Designing a minibinder against an MBL fold metallo-hydrolase

A loop tyrosine, touched by both a helix and a strand of the binder, marks this site on an MBL fold metallo-hydrolase from Bacteria candidate phyla. Every structure and outcome described here comes from a model's prediction, not from an experiment.

Target sequence: MKILPIAFDSLGVRSMATYVETKDIRIFIDPGVSVSPDRYSLPPHRIELDRHQEMCKAIKHWVSVSDIIIITHYHYDHHNPDEQDMYDAKDIFLKHPREFINQSQKQRAAALLSMIESCAKTINIADGQTFTFGNTRVIFSEPVFHGLSARLGYVIEVFIEDNNKFVFTSDVQGPLNDEAVNFIIDKAPDEIIIDGPATYLLGSHYKKNDINLAIENLGKIISNTPVKKFVVDHHLLRDLNWRDYITGLGEIRQGVSVCSAAVYLGKTEEIFEARRKELYKGISCE

Starting 65-residue minibinder: MSGHPLKLFRVKFIMFSGTSETLEVDATSHNEAKREAAELYKREQGKSEDFNDVLDVDIIPLGLR

Initially, the binder's first helix lies against target P37, H52, Y76 and D82, while its third strand runs past target Y76, S104, R108 and R151.

1. Should we worry about combining F to Y at position 16, A to E at 38 and D to N at 58? Result: Yes, predicted binding falls far below that of the start, which remains the running best. The variant cannot be placed reliably. Losing the salt bridge from binder D58 to target R108 may contribute, as may putting a charge against target P37.

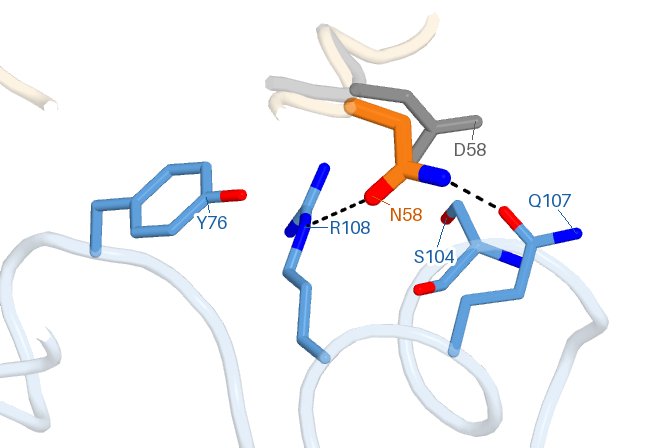
D to N at position 58, with the old side chain gray, the new one orange, and target Y76, S104, Q107 and R108 blue. Here and below, any dashes link polar atoms that lie close in one sampled model; the text goes by what most predictions agree on, which may be fewer bonds.

2. Is F to D at position 16 with N to H at 31 an improvement or a regression? Result: A large predicted regression, with no dependable binding arrangement. Binder F16, in a loop, had rested on target H205, and the helix residue N31 had hydrogen-bonded to the backbone of target V33. Either mutation could be responsible.

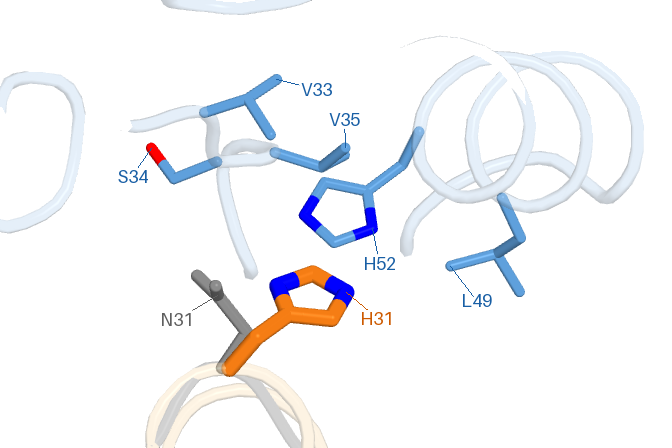
N to H at position 31, with target V33, S34, V35, L49 and H52.

3. In which direction do D to S at position 58 and I to W at 59 push binding? Result: Sharply downward in the prediction, leaving the binder's placement uncertain. Serine cannot keep the strand's salt bridge to target R108, and tryptophan may be too bulky where isoleucine met target Y76.

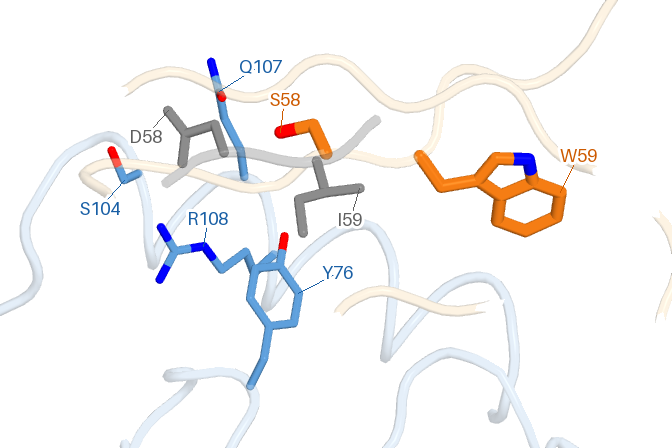
D to S at position 58 and I to W at 59, overlaid on the earlier pose, with target Y76, S104, Q107 and R108.

4. Is V to F at position 57 bad news for binding? Result: No, predicted binding is about the same, and valine stays. Both residues hydrogen-bond to target R108 through their backbone, which may explain the tolerance. The ring also reaches target P37, without evident benefit.

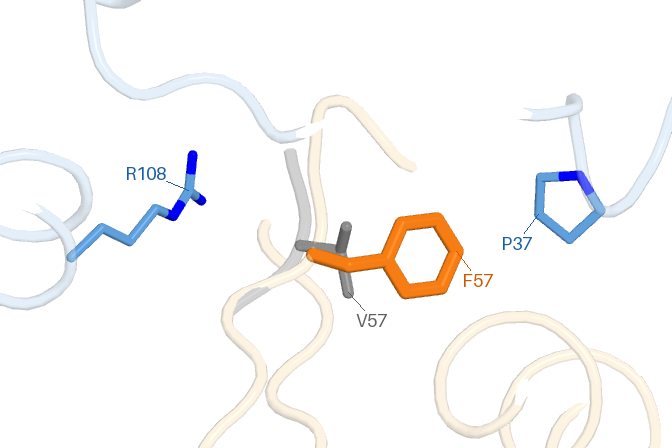
V to F at position 57, with target P37 and R108.

5. How would you describe the impact of F to Q at position 16, A to W at 38 and D to Y at 50? Result: Most likely negligible for predicted binding, so none is kept. Binder Q16 adds a hydrogen bond to target H205, and W38 adds one to target D38. Binder Y50 loses the aspartate's hydrogen bonds to target Y40 and S41, so gains and losses may cancel.

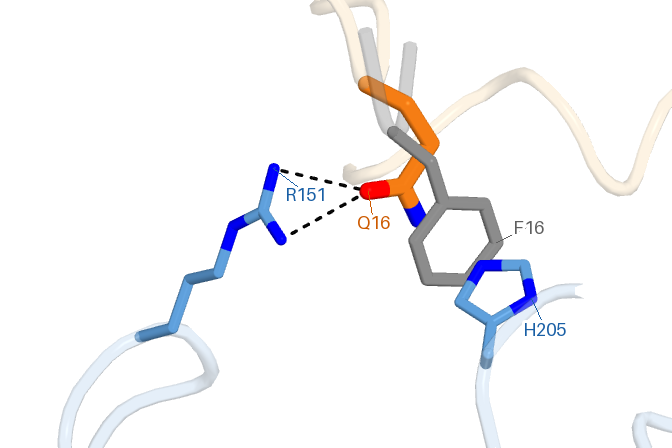
F to Q at position 16, with target R151 and H205.

6. Would swapping the running best for a variant with K to I at position 34 improve binding? Result: No, it is predicted to be a lateral change, and lysine stays. Isoleucine still lies against target P37 and also reaches Y76, but binder S48 and D50 lose some contact with target S41 and Y40, possibly offsetting this.

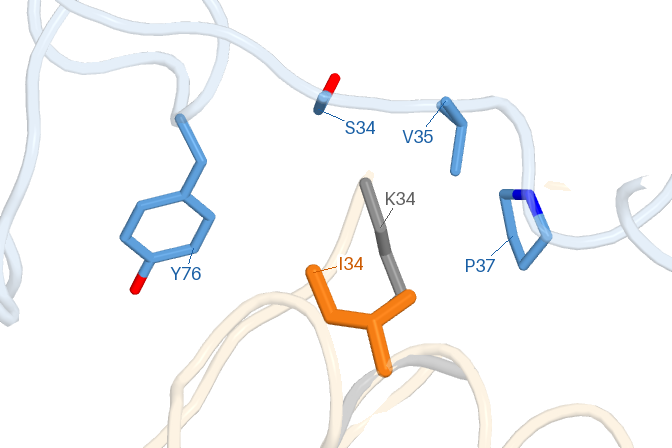
K to I at position 34, with target S34, V35, P37 and Y76.

7. Should we worry about F to Y at position 51 with L to E at 55? Result: No, binding is predicted to improve, and this becomes the running best. Binder E55 preserves leucine's packing against target R151 and L152 while adding a salt bridge to that arginine. Binder Y51 leans on target P37 as well as D38. Charge pairing is a plausible reason, but neither mutation is tested alone.

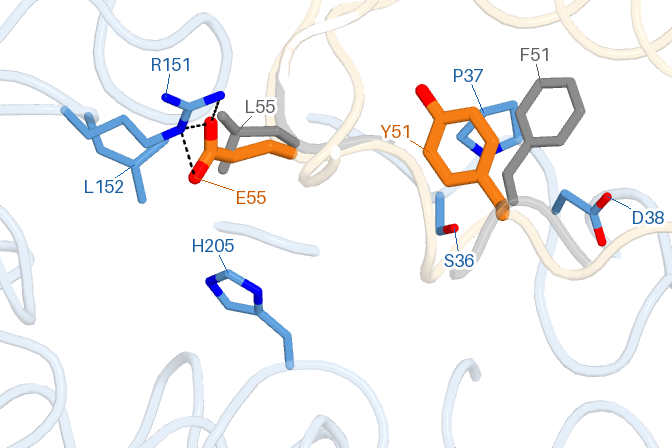
L to E at position 55 and F to Y at 51, with target S36, P37, D38, R151, L152 and H205.

8. Is the variant with F to W at position 16, N to L at 31 and D to N at 50 an improvement or a regression? Result: A predicted improvement, and all three carry forward. Binder W16 stays against target H205 and gains a hydrogen bond to it, plus a backbone bond to target R151. Binder L31 gives up a hydrogen bond to target V33 but still meets H52. Position 50 has no lasting contact before or after. The credit cannot be divided.

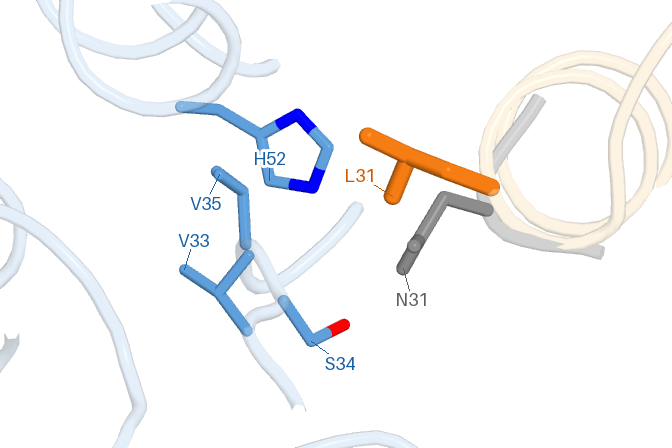
N to L at position 31, with target V33, S34, V35 and H52.

9. In which direction do H to R at position 4, I to Q at 14 and I to Y at 59 push binding? Result: Far downward, as computed, with no trustworthy complex. Binder H4 had hydrogen-bonded to target E83, while I14 only grazed target S104. As in trial 3, an aromatic at 59 may crowd target Y76, though neither trial isolates it.

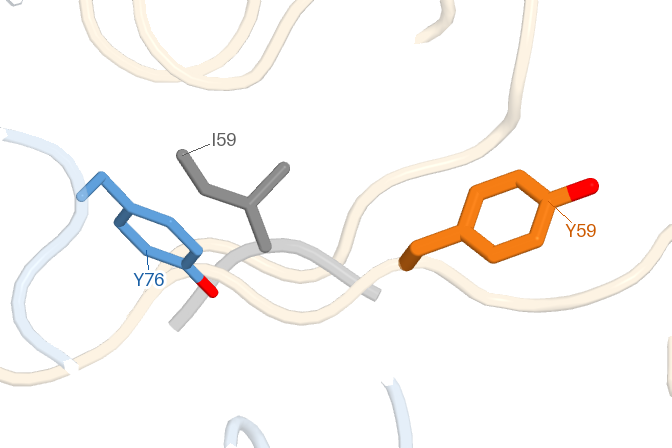
I to Y at position 59, overlaid on the earlier pose, with target Y76.

10. Is E to P at position 55 bad news for binding? Result: Yes, predicted binding suffers greatly. Proline still touches target L152 but loses both the packing and the salt bridge with R151. Lacking a backbone NH, it may also distort the binder's third strand. New contacts from binder N52 to target Y200 and L201 do not compensate.

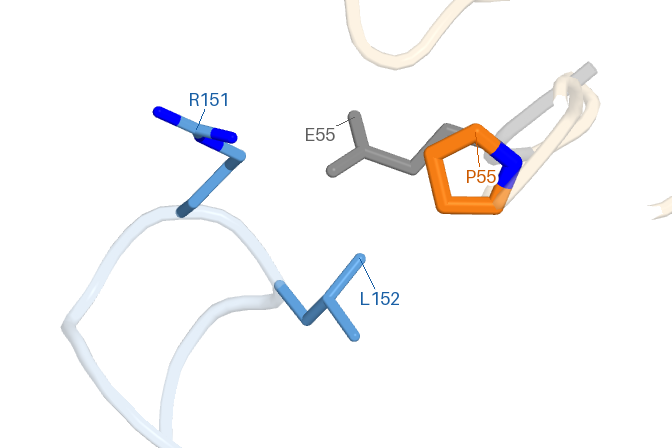
E to P at position 55, with target R151 and L152.

11. How would you describe the impact of H to N at position 30, S to E at 48 and E to L at 55? Result: Most likely strongly negative, with no reliable placement predicted. Binder H30 had nestled against target Y76, P81 and D82, hydrogen-bonding to D82, and the smaller asparagine may not fill that space. Leucine at 55 also forfeits the charge pairing with target R151.

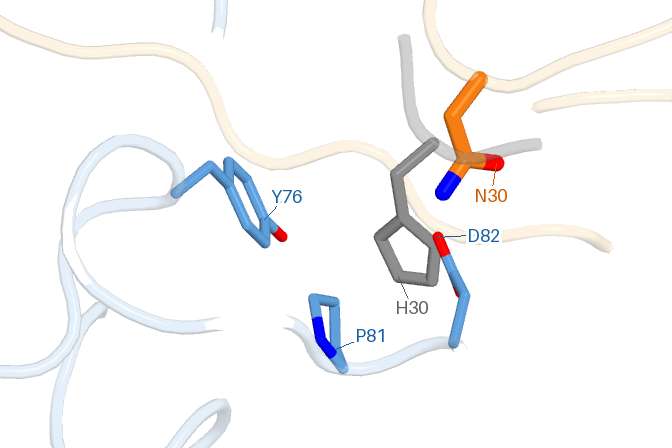
H to N at position 30, with target Y76, P81 and D82.

12. Would adopting I to Q at position 14, W to Q at 16 and E to K at 55 improve on the running best? Result: No, it is a large predicted setback, and the new contacts are uncertain. Lysine could repel target R151. Glutamine at 16 was tolerated in trial 5, but in different company, so it cannot be cleared.

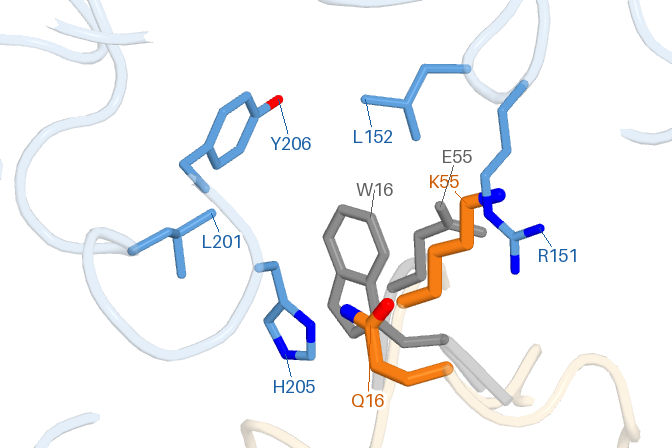
W to Q at position 16 and E to K at 55, overlaid on the earlier pose, with target R151, L152, L201, H205 and Y206.

13. Should we worry about M to G at position 1 with K to R at 34? Result: Yes, binding is predicted to worsen. Glycine loses methionine's contacts with target C56 and E83. Arginine still meets target P37, but drops lysine's hydrogen bonds to target S34 and V35 and brings its positive charge near target R14. Either mutation could account for the decline.

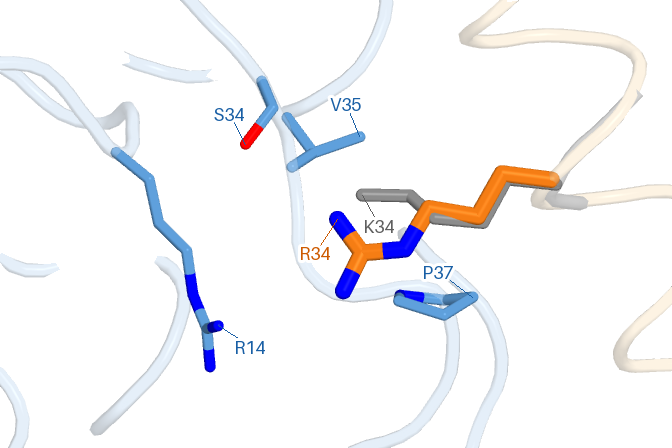
K to R at position 34, with target R14, S34, V35 and P37.

14. Is E to M at position 49 an improvement or a regression? Result: A large predicted improvement, giving a new running best. This loop residue merely brushes target S41 before and D38 after, so its own contacts do not explain the gain. Removing a negative charge near target D38 might help. Elsewhere, binder W16 trades its hydrogen bond to target H205 for packing against R151 and L152, binder N52 reaches target Y200, and binder K42 loses its salt bridge to target D38.

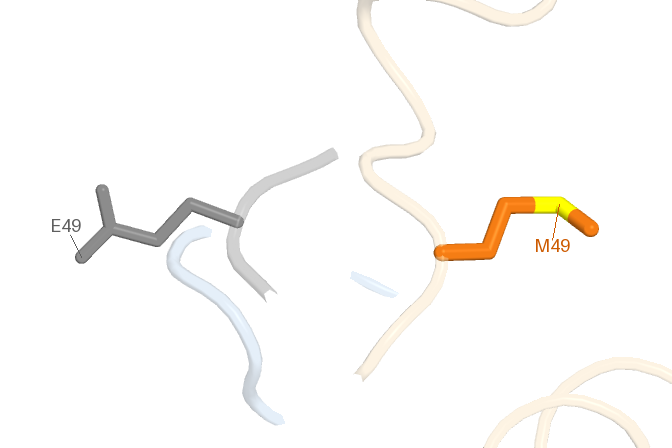
E to M at position 49, with the earlier binder overlaid on the variant's pose.

15. In which direction do L to Y at position 31, K to Y at 34 and M to R at 49 push binding? Result: Downward, according to the prediction. Binder Y31 adds contact with target S34, but binder Y34 loses lysine's hydrogen bonds to target S34 and V35, while R49 only skims target D38. The lost bonds echo trial 13 and are a possible cause.

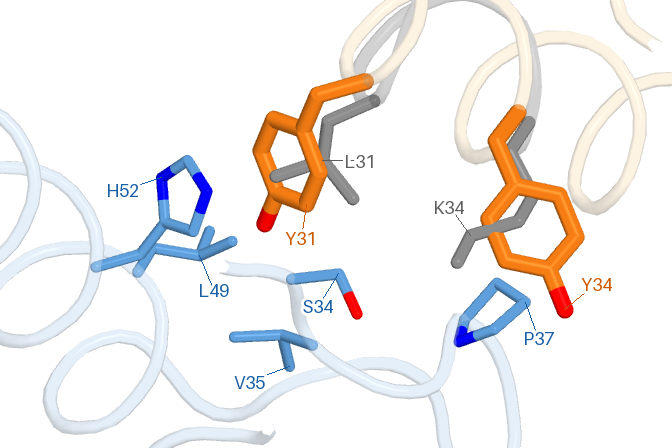
L to Y at position 31 and K to Y at 34, with target S34, V35, P37, L49 and H52.

16. Is S to I at position 29 with R to L at 35 bad news for binding? Result: No, predicted binding rises, and both are kept. Binder I29 settles against target D82, which serine hardly reached. Binder L35 touches target P37 and P44, where arginine touched P44 and L49. A nonpolar side chain plausibly suits these proline rings, although the two effects are not separated.

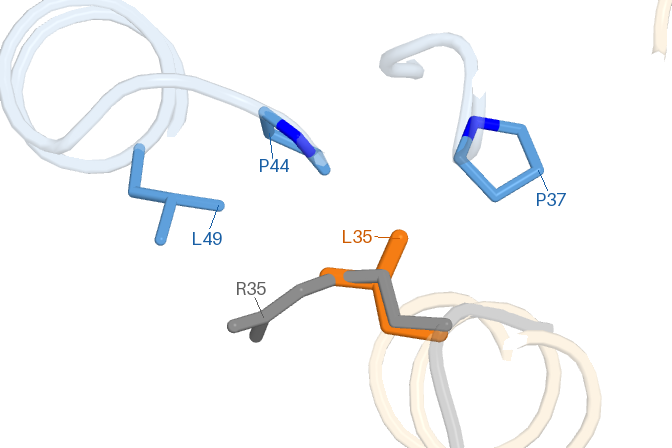
R to L at position 35, with target P37, P44 and L49.

The overall best is the trial 16 design, carrying the mutations of trials 7, 8, 14 and 16. Its interface is modelled with confidence, and it is predicted to bind far better than the start.

Final sequence: MSGHPLKLFRVKFIMWSGTSETLEVDATIHLEAKLEAAELYKREQGKSMNYNDVEDVDIIPLGLR

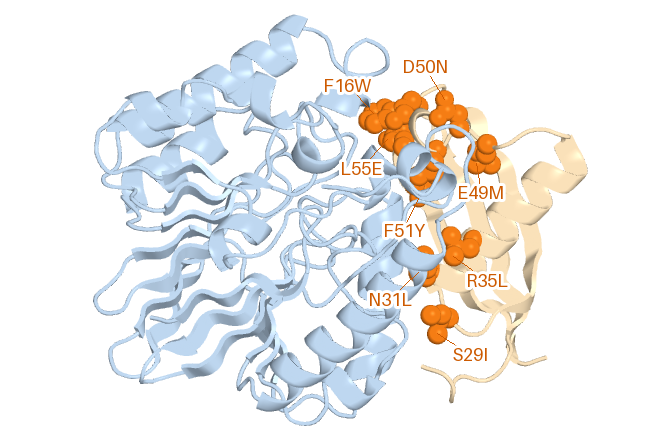
The whole final complex, with the target pale blue, the binder pale orange and side chains that differ from the start as orange spheres.

Along the binder's third strand, the predictions favor acidic side chains facing the target's arginines: E55 for target R151, and D56 and D58 for target R108. They also favor keeping binder I59 and H30 against target Y76, with the histidine bonded to target D82, and a lysine at 34 to donate hydrogen bonds to target S34 and V35. Position 57 bonds through its backbone and accepts valine or phenylalanine.

Around these, the favored designs use aromatic or nonpolar side chains: binder W16 against target R151, L152 and H205, L31 against target H52, L35 and Y51 against target P37, and I29 against target D82. These all arrived in combinations, whereas the preference for methionine over glutamate at 49 is shown alone.

The predictions argue most directly against proline at 55. More tentatively, they discourage lysine at 55, losing the acid at 58, large aromatics at 59, and arginine or tyrosine at 34.